# Shaping a nanobody against a cyanobacterial nucleotidyltransferase domain

The target is a nucleotidyltransferase domain-containing protein from Cyanophyceae. Its binding site combines helices, strands and loops, with hydrophobic patches among charged residues.

Target sequence: MTSAAAPPIEQRLQRMAAVIRQRIPAAEVRLFGSRARGTAGPKSDIDLLITAPDAWLEGHHRFEVLNQLWDELAQADVSLDLLLYSQQECVERRHWRSHVIGRAYREGRLLDGAL

The binder is a 119-residue nanobody that starts as: EVQLVESGGGLVQAGGSLRLSCAASGFSISDYNMGWYRQAPGKQRVVVASIVGDEYTKYPDSVKGRFTISRDNAKNTVYLQMNSLKPEDTAVYYCAKISMSRRGDPPHWGQGTQVTVSS

The predicted pose of the binder on its target:
Amino acid sequence: MTSAAAPPIEQRLQRMAAVIRQRIPAAEVRLFGSRARGTAGPKSDIDLLITAPDAWLEGHHRFEVLNQLWDELAQADVSLDLLLYSQQECVERRHWRSHVIGRAYREGRLLDGAL
Amino acid sequence: EVQLVESGGGLVQAGGSLRLSCAASGFSISDYNMGWYRQAPGKQRVVVASIVGDEYTKYPDSVKGRFTISRDNAKNTVYLQMNSLKPEDTAVYYCAKISMSRRGDPPHWGQGTQVTVSS
């Protein structure tokens, strides 16, 4: 069943985060980019930083995880950018000026709320 | 606005090499997952090289060992080095920021660059 209208963007984002956490237990999902900065238009990309536990990632292939998530999270009206990093990579790079992790921590926000 | 412009395609004999380039604007390629896709006539567009995170590359078996994706962050350009080309590699090649629309395609494509491998 296809819907004639997209849900409100915040509800959509929280559902995406929930799907991601089902696939990656204890993952953090952080919105970044124009939607986090408050400069997004209706067609702006959805940019998500997924931080997975180190132990979980040792047992999984990042490309396979991303492909599965893309299949489940595809959006009809906007593109979805999924970036997958480990907890250790995020700890090491969260303060980097020239890395997406650093940018996501500076401008982004967590989506792990119970909306 | 995200824009990607592919170049470097052409006609090459089997066994030859080509290097494709993808000039990106509107975003920094170092901050996103990037990939090369190809579409042969009548076929679906499929991925032939991906780079995710900082250094994780992946290739399907059909091109593994022959194709190499790389980045030049200073030029904001992604490359695909294609060696030992086969007629089966004939396709239009597209680069993309790896993202997904509901239709399963990255939403930001250029016109692509034609690669034709003669036997």
């Amino acid at each position: 069943m296809t819907s004639a209208a997209a849900p409100p963007i915040e509800q959509r984002l929280q559902r995406m985060a929930a799907v991601i956490r089902q696939r990656i237990p204890a993952a953090e999902v952080r919105l970044f980019g124009s939607r986090a900065r408050g400069t997004a238009g209706p067609k702006s990309d959805i940019d998500l930083l997924i931080t997975a536990p180190d132990a979980w990632l040792e047992g999984h292939h990042r490309f396979e995880v991303l492909n599965q998530l893309w299949d489940e999270l595809a959006q009809a009206d906007v593109s979805l950018d999924l970036l997958l990093y480990s907890q250790q990579e995020c700890v090491e790079r969260r303060h980097w000026r020239s890395h997406v992790i650093g940018r996501a921590y500076r401008e982004g926000r967590l989506l792990d709320g119970a909306l | 606005e995200v824009q990607l412009v592919e170049s470097g395609g052409g006609l090459v004999q089997a066994g030859g090499s080509l290097r494709l380039s993808c000039a990106a604007s509107g975003f920094s390629i170092s901050d996103y997952n990037m990939g090369w896709y190809r579409q042969a006539p009548g076929k679906q567009r499929v991925v032939v090289a991906s780079i995710v995170g900082d250094e994780y590359t992946k290739y399907p078996d059909s091109v593994k060992g022959r194709f190499t994706i790389s980045r030049d962050n200073a030029k904001n350009t992604v490359y695909l080095q294609m060696n030992s080309l086969k007629p089966e590699d004939t396709a239009v090649y597209y680069c993309a920021k790896i993202s997904m629309s509901r239709r399963g395609d990255p939403p930001h494509w250029g016109q692509g660059t034609q690669v034709t491998v003669s036997s």

Numbering runs sequentially along each chain and follows no antibody scheme. Every structure and binding effect described here is computed, not measured.

At the start, the binder's CDR1 loop meets target Asp81, Leu83 and Arg103. CDR2 covers target Arg62, Phe63 and Leu66 and reaches Arg93 and His99, while CDR3 lies against target Trp70 and pairs with the backbone of Leu80. Each variant is made from the baseline, the best design so far, and all mutations are in the binder.

## Variant 1

What is the predicted net effect on binding of Tyr32Ala/Asn33His/Val52Ile?

A net loss, so the starting design stays. In the baseline, Tyr32 rests on target Asp81 and Leu83 and hydrogen-bonds to target Arg103, while Val52 touches target Phe63 and Leu66. Removing the ring may be costly, but the variant has no reliable pose to confirm this.

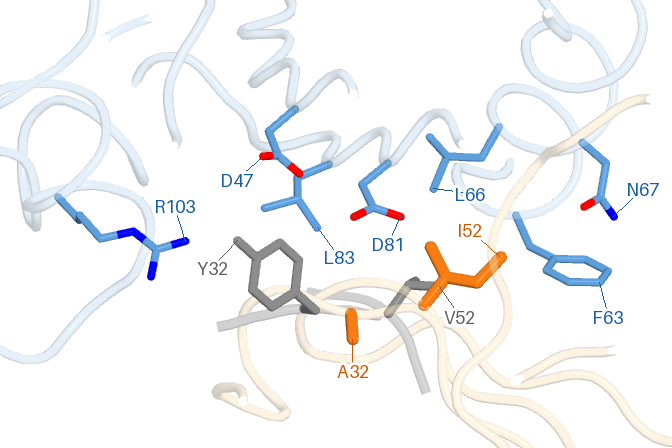
Val52Ile and Tyr32Ala near target Phe63, Leu66 and Asp81, with old side chains gray, new ones orange and target residues blue. The close-ups each come from a single predicted structure, whose polar contacts are dashed; a bond that most other predictions lack is treated as absent in the text.

## Variant 2

True or false: Asn33Met/Gly53Ala/Arg102Asn is predicted to strengthen binding.

False; modelled binding gets weaker. Binder Asn33 and Gly53 only graze the target, and Arg102 leans on target Ala76. The first two mutations add bulk and the last removes a charge, but without a dependable pose the cause remains open.

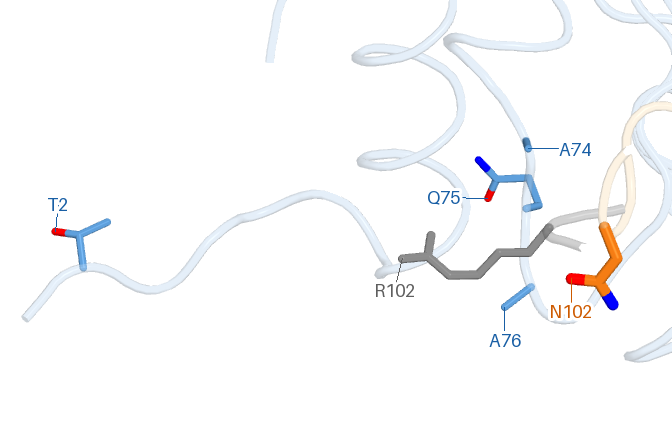
Arg102Asn beside target Ala74, Gln75 and Ala76.

## Variant 3

Does Ser50Asn/Tyr56Asn/Arg102Leu enhance predicted binding?

No, it reduces it. Baseline Ser50 sits against target Phe63, and Tyr56 both lies along target Arg62 and hydrogen-bonds to it. Asparagine probably cannot replace that broad ring, though the variant's placement is uncertain.

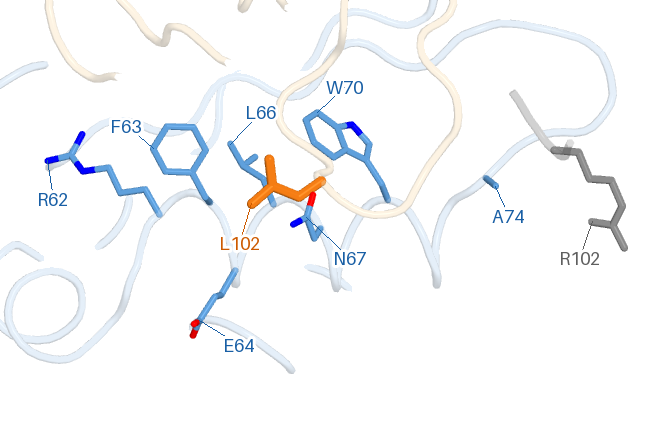
Arg102Leu, with the variant laid onto the earlier pose and target Phe63, Leu66 and Trp70 drawn.

## Variant 4

Is Met100Tyr/Ser101Thr/Arg102Ala/Pro106Ala expected to bind worse than the baseline?

No, it is predicted to be far better, and becomes the baseline. Tyr100 keeps methionine's contacts with target Trp70 and Ala74 and the backbone bond to Leu80, adding a hydrogen bond to target Asp71. Thr101 settles against target Ser79, and Ala102 gains a backbone bond to target Gln75. Binder position 106 has no steady contact before or after. A ring with a polar tip plausibly suits this mixed surface, but the mutations share the credit.

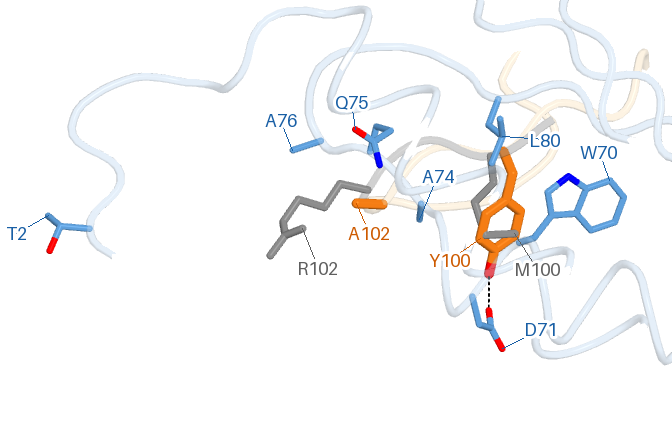
Met100Tyr and Arg102Ala with target Trp70, Asp71, Gln75 and Leu80.

## Variant 5

How does computed binding change overall with Ser30Gln/Asn33Met/Ser50Ile/Gly53Met?

It suffers a large net loss. Baseline Asn33 now hydrogen-bonds to the backbone of target Leu82, which methionine's side chain cannot do in the same way. Every replacement is also larger, so crowding may explain why no convincing pose emerges.

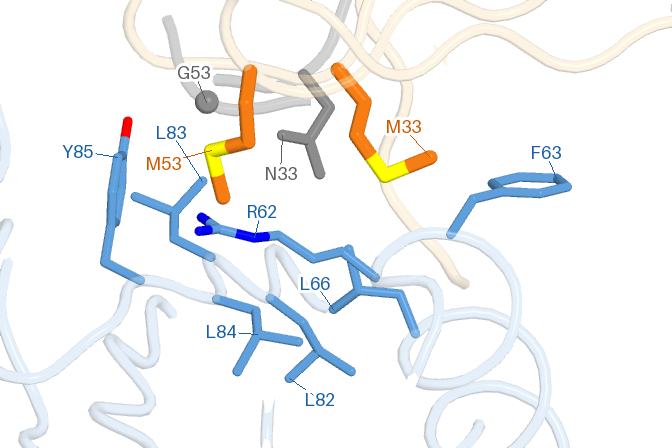
Asn33Met and Gly53Met near target Leu66, Leu82 and Tyr85.

## Variant 6

True or false: Ser99Gly/Tyr100Phe/Ala102Leu strengthens modelled binding.

False; it gets much weaker. In the baseline, Ser99 hydrogen-bonds to target Asp81 and Tyr100 to target Asp71. Both hydroxyls disappear while leucine adds bulk near target Ala76. Any of these could matter, and the variant cannot be placed reliably.

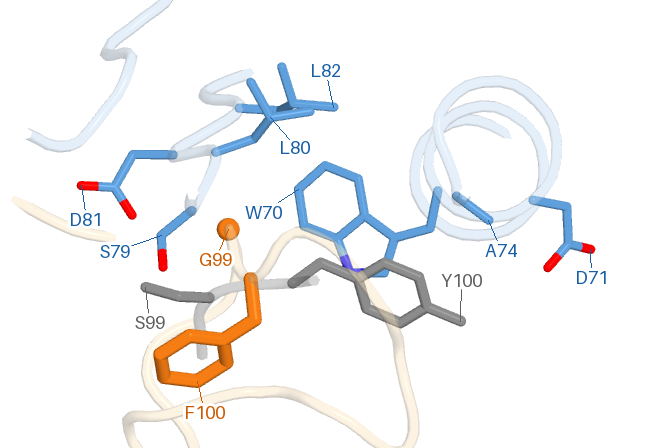
Tyr100Phe and Ser99Gly with target Trp70, Asp71 and Asp81.

## Variant 7

Is Tyr32Arg/Tyr56Phe/Thr57Leu/Ile98Trp predicted to enhance binding?

No, predicted binding falls sharply, with no trustworthy pose. Phe56 lacks the hydroxyl that tyrosine offers target Arg62, and tryptophan may be too large where Ile98 meets target Trp70. Arg32 could in principle attract target Asp81, but it gives up the ring that rests there.

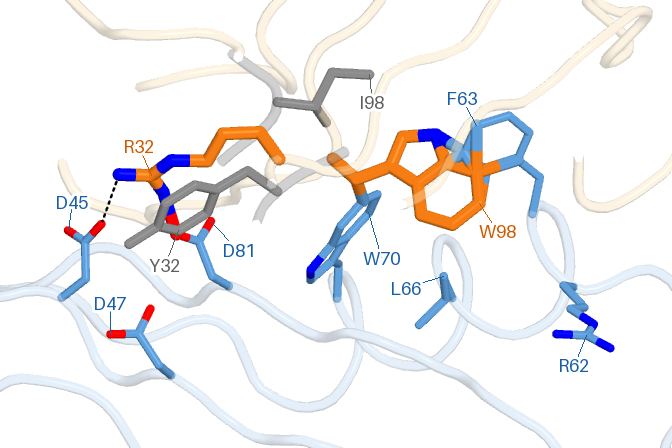
Tyr32Arg and Ile98Trp near target Asp45, Trp70 and Asp81.

## Variant 8

Is Val52Asp/Asp54Ser/Lys58Tyr worse than the baseline in computed binding?

Yes, far worse. Baseline Val52 and Lys58 touch target Phe63, while Asp54 forms a salt bridge with target Arg93 and a hydrogen bond with His99. The new contacts are unresolved, but putting a charge on a hydrophobic patch and removing one from a salt bridge are both plausible costs.

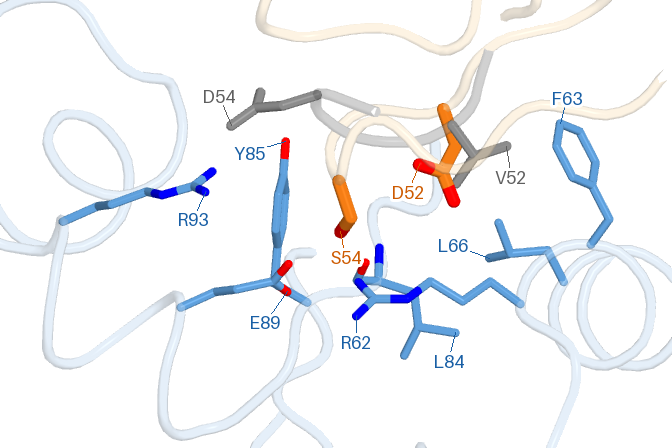
Asp54Ser and Val52Asp laid onto the earlier pose, near target Phe63, Leu66 and Arg93.

## Variant 9

What net effect on binding is expected from Ser50Val/Lys58Leu/Lys97Asn/Tyr100Trp?

A large predicted loss. Baseline Lys97 pairs with the negative charges of target Asp45 and Asp81, and neutral asparagine cannot keep those salt bridges. Trp100 also lacks tyrosine's hydroxyl for target Asp71. With the pose uncertain, the mutations beside target Phe63 remain suspects too.

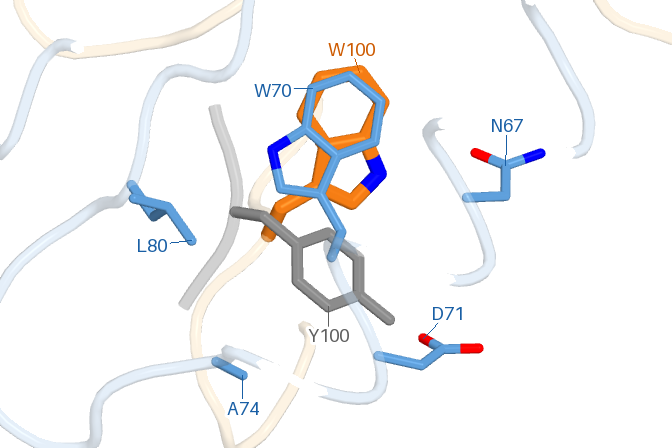
Tyr100Trp among target Asn67, Trp70, Asp71 and Ala74.

## Variant 10

True or false: Asp54Glu/Arg103Asn makes computed binding stronger.

False; it becomes far weaker, and no clear pose results. Binder Arg103 only brushes target Ala76, whereas Asp54 engages target Arg93 and His99. Glutamate keeps the charge but is longer, which suggests that reach matters here, although this pair does not isolate it.

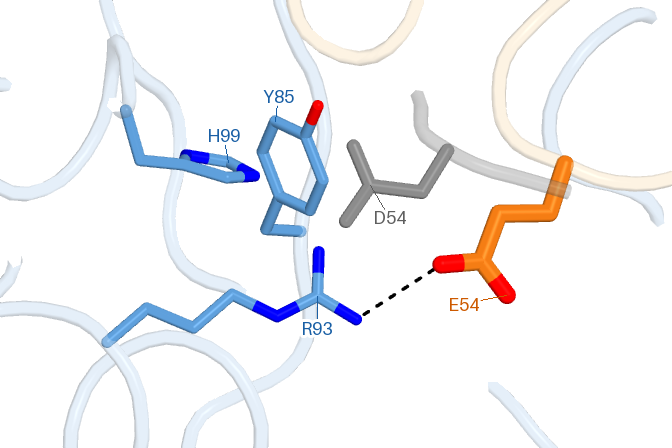
Asp54Glu with target Tyr85, Arg93 and His99.

## Variant 11

Does Asp31Leu/Gly53Trp/Asp54Glu/Tyr100Ile enhance modelled binding?

No, it greatly reduces it. Leucine cannot keep the salt bridge between binder Asp31 and target Arg103, and Ile100 offers target Trp70 no aromatic ring. The CDR2 mutations add bulk near target Tyr85. The model finds no firm placement, and these effects cannot be separated.

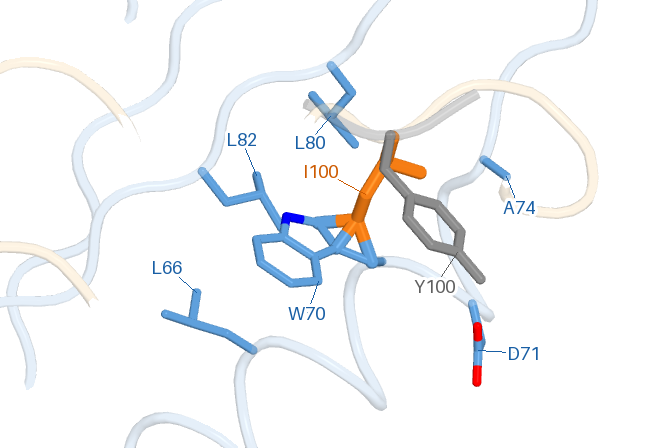
Tyr100Ile near target Leu66, Trp70, Asp71 and Leu80.

## Variant 12

Is Lys58Tyr alone predicted to bind worse than the baseline?

No, its predicted binding is better, and it is carried forward. Tyr58 contacts target Phe63 as lysine does, but an aromatic ring probably makes a better partner for it. Binder Val47, in the framework, joins that contact as Val52 leaves it. This also points to Val52Asp/Asp54Ser as the trouble in variant 8.

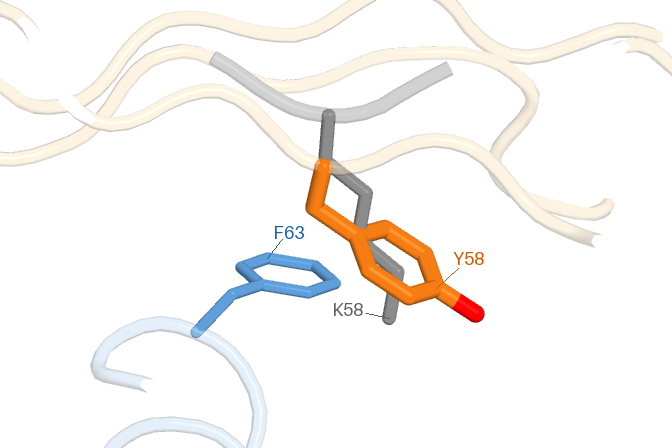
Lys58Tyr beside target Phe63.

## Variant 13

What is the net effect on predicted binding when the baseline takes Ser28Thr/Ile29Val?

A net gain, and both mutations join the baseline. Neither CDR1 position holds a steady contact with the target before or after, so contacts do not explain the result. An effect on loop shape is possible.

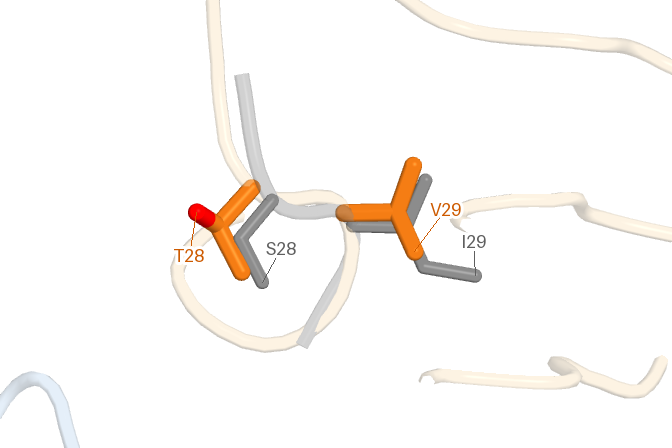
Ser28Thr and Ile29Val, with no target residue close enough to draw.

## Variant 14

True or false: Val52Asp/Asp54Ser/Arg103Asn is expected to strengthen binding.

False; computed binding is much weaker. Val52 rests against target Arg62 and Leu66, but Asp52 only skims target Arg62 and Leu84. Ser54 touches target Tyr85 and hydrogen-bonds to Glu89, giving up aspartate's bonds to target Tyr85, Arg93 and His99. Asn103 hardly reaches the target, so the lost CDR2 contacts are the likelier cause.

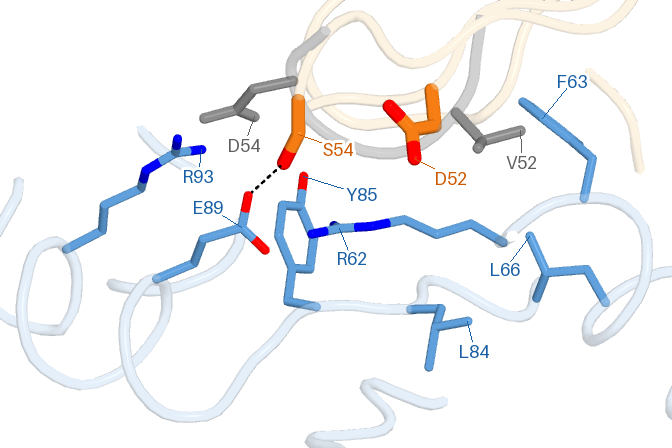
Asp54Ser and Val52Asp with target Arg62, Leu66, Tyr85, Glu89 and Arg93.

## Variant 15

Does Arg103Asn/Gly104Ser/Asp105Pro enhance computed binding?

Yes, it does, and this becomes the baseline. None of the old residues has a steady target contact. Now Pro105 lies against target Trp70, with Asn103 and Ser104 lightly touching it. Elsewhere, Tyr100 gains a hydrogen bond to target Asn67, and Ala102 loses its backbone bond to target Gln75. Proline often sits well on aromatic rings and may stiffen the loop, though it is not tested alone.

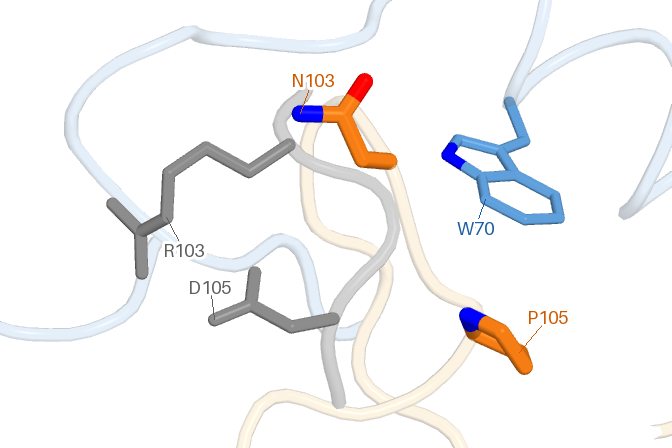
Asp105Pro and Arg103Asn by target Trp70, with the old binder laid onto the new pose.

## Variant 16

Is Gly53Met/Tyr56Gln/Tyr58Phe/Pro105Tyr worse than the baseline in modelled binding?

Yes, much worse. The mutations alter the binder's partners for target Arg62, Phe63 and Trp70 all at once, and add a side chain where Gly53 approaches target Leu84 and Tyr85. No reliable pose shows which matters most.

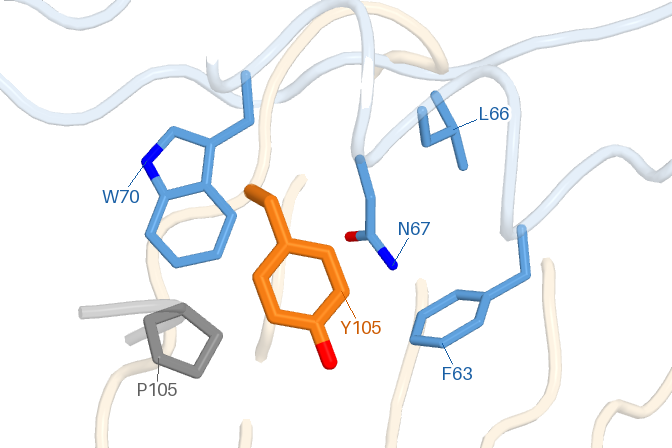
Pro105Tyr laid onto the earlier pose, near target Phe63, Asn67 and Trp70.

## Variant 17

What does Asp54Glu/Tyr58Lys/Ser104Gly do to predicted binding overall?

It causes a large net loss and leaves the pose in doubt. Lys58 undoes the favorable tyrosine at target Phe63, and glutamate may overshoot the polar site formed by target Tyr85, Arg93 and His99. Ser104 has only a glancing contact with target Trp70 to lose.

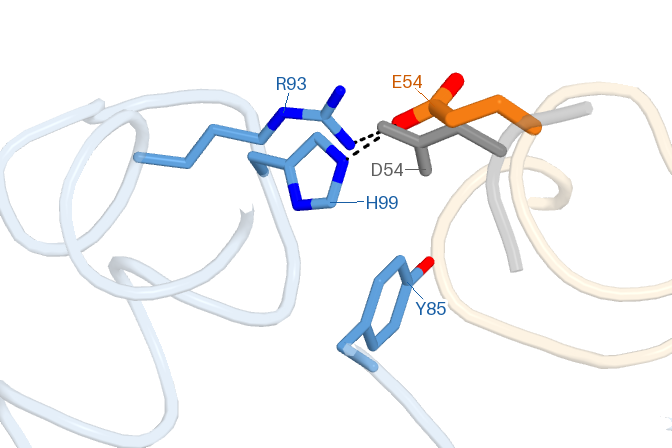
Asp54Glu beside target Tyr85, Arg93 and His99.

## Variant 18

True or false: Tyr58Lys/Asn103Gly strengthens predicted binding.

False; it weakens greatly. Lys58 still touches target Phe63, but binder Val47 no longer does, and Gly103 loses asparagine's light contact with target Trp70. Val52 parts from target Arg62 and Tyr100 from target Leu66, although Ala102 regains its backbone bond to target Gln75. This fits the preference for tyrosine in variant 12, and glycine may also loosen CDR3.

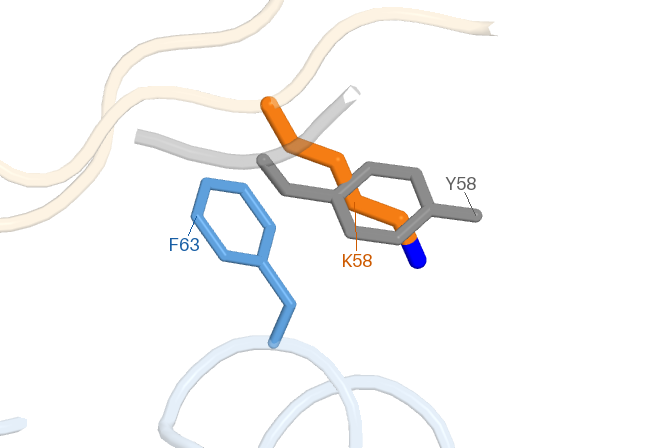
Tyr58Lys next to target Phe63.

## Variant 19

Is Ser50Val/Tyr100Glu/Thr101Ala expected to enhance binding?

No, modelled binding drops steeply, and the baseline stays. Tyr100 nestles among target Leu66, Trp70 and Leu82, a hydrophobic setting likely to disfavor glutamate. The other mutations change Ser50, beside target Phe63, and Thr101, which has a backbone hydrogen bond with target Trp70. The variant's own contacts cannot be assigned reliably.

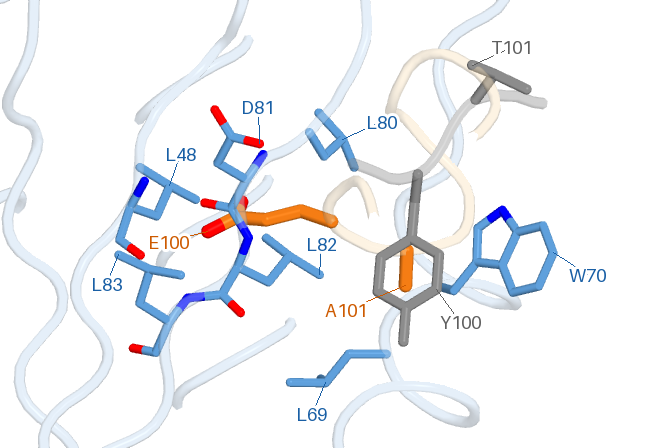
Tyr100Glu and Thr101Ala laid onto the earlier pose, near target Trp70, Leu80 and Leu82.

## The final design and what the target favors

The best design is variant 15, which also carries the mutations of variants 4, 12 and 13. It is predicted to bind far better than the start, with a confidently modelled interface.

Final sequence: EVQLVESGGGLVQAGGSLRLSCAASGFTVSDYNMGWYRQAPGKQRVVVASIVGDEYTYYPDSVKGRFTISRDNAKNTVYLQMNSLKPEDTAVYYCAKISYTANSPAPHWGQGTQVTVSS

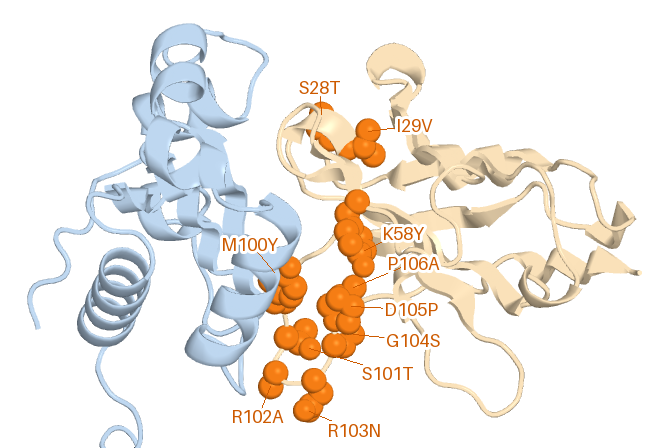
The final complex, with the target pale blue, the binder pale orange and side chains that differ from the start as orange spheres.

The predictions favor rings against the target's aromatic residues. Target Phe63 prefers tyrosine to lysine at binder position 58, the only gain traced to a single mutation, with binder Val47 and Ser50 alongside. Target Trp70 is met by binder Tyr100 and Pro105, each introduced within a group, and Tyr100 also pairs with the backbone of target Leu80. Nearby, hydrophobic Val52 covers target Leu66, and Tyr56 offers a ring and a hydroxyl to target Arg62.

Around these patches, the predictions favor matched charges: binder Asp31 with target Arg103, binder Asp54 with target Arg93, and binder Lys97 with target Asp45 and Asp81. The binder's small polar Asn33 and Ser99 hydrogen-bond to the target strand at Leu82 and Asp81, respectively.

The predictions disfavor variants that put a charge at binder position 52, lengthen or neutralize Asp54, enlarge Ser50 or Gly53, or replace Tyr56 or Tyr100. Those mutations always come with others, so each is a risk to avoid whose individual cost remains unknown.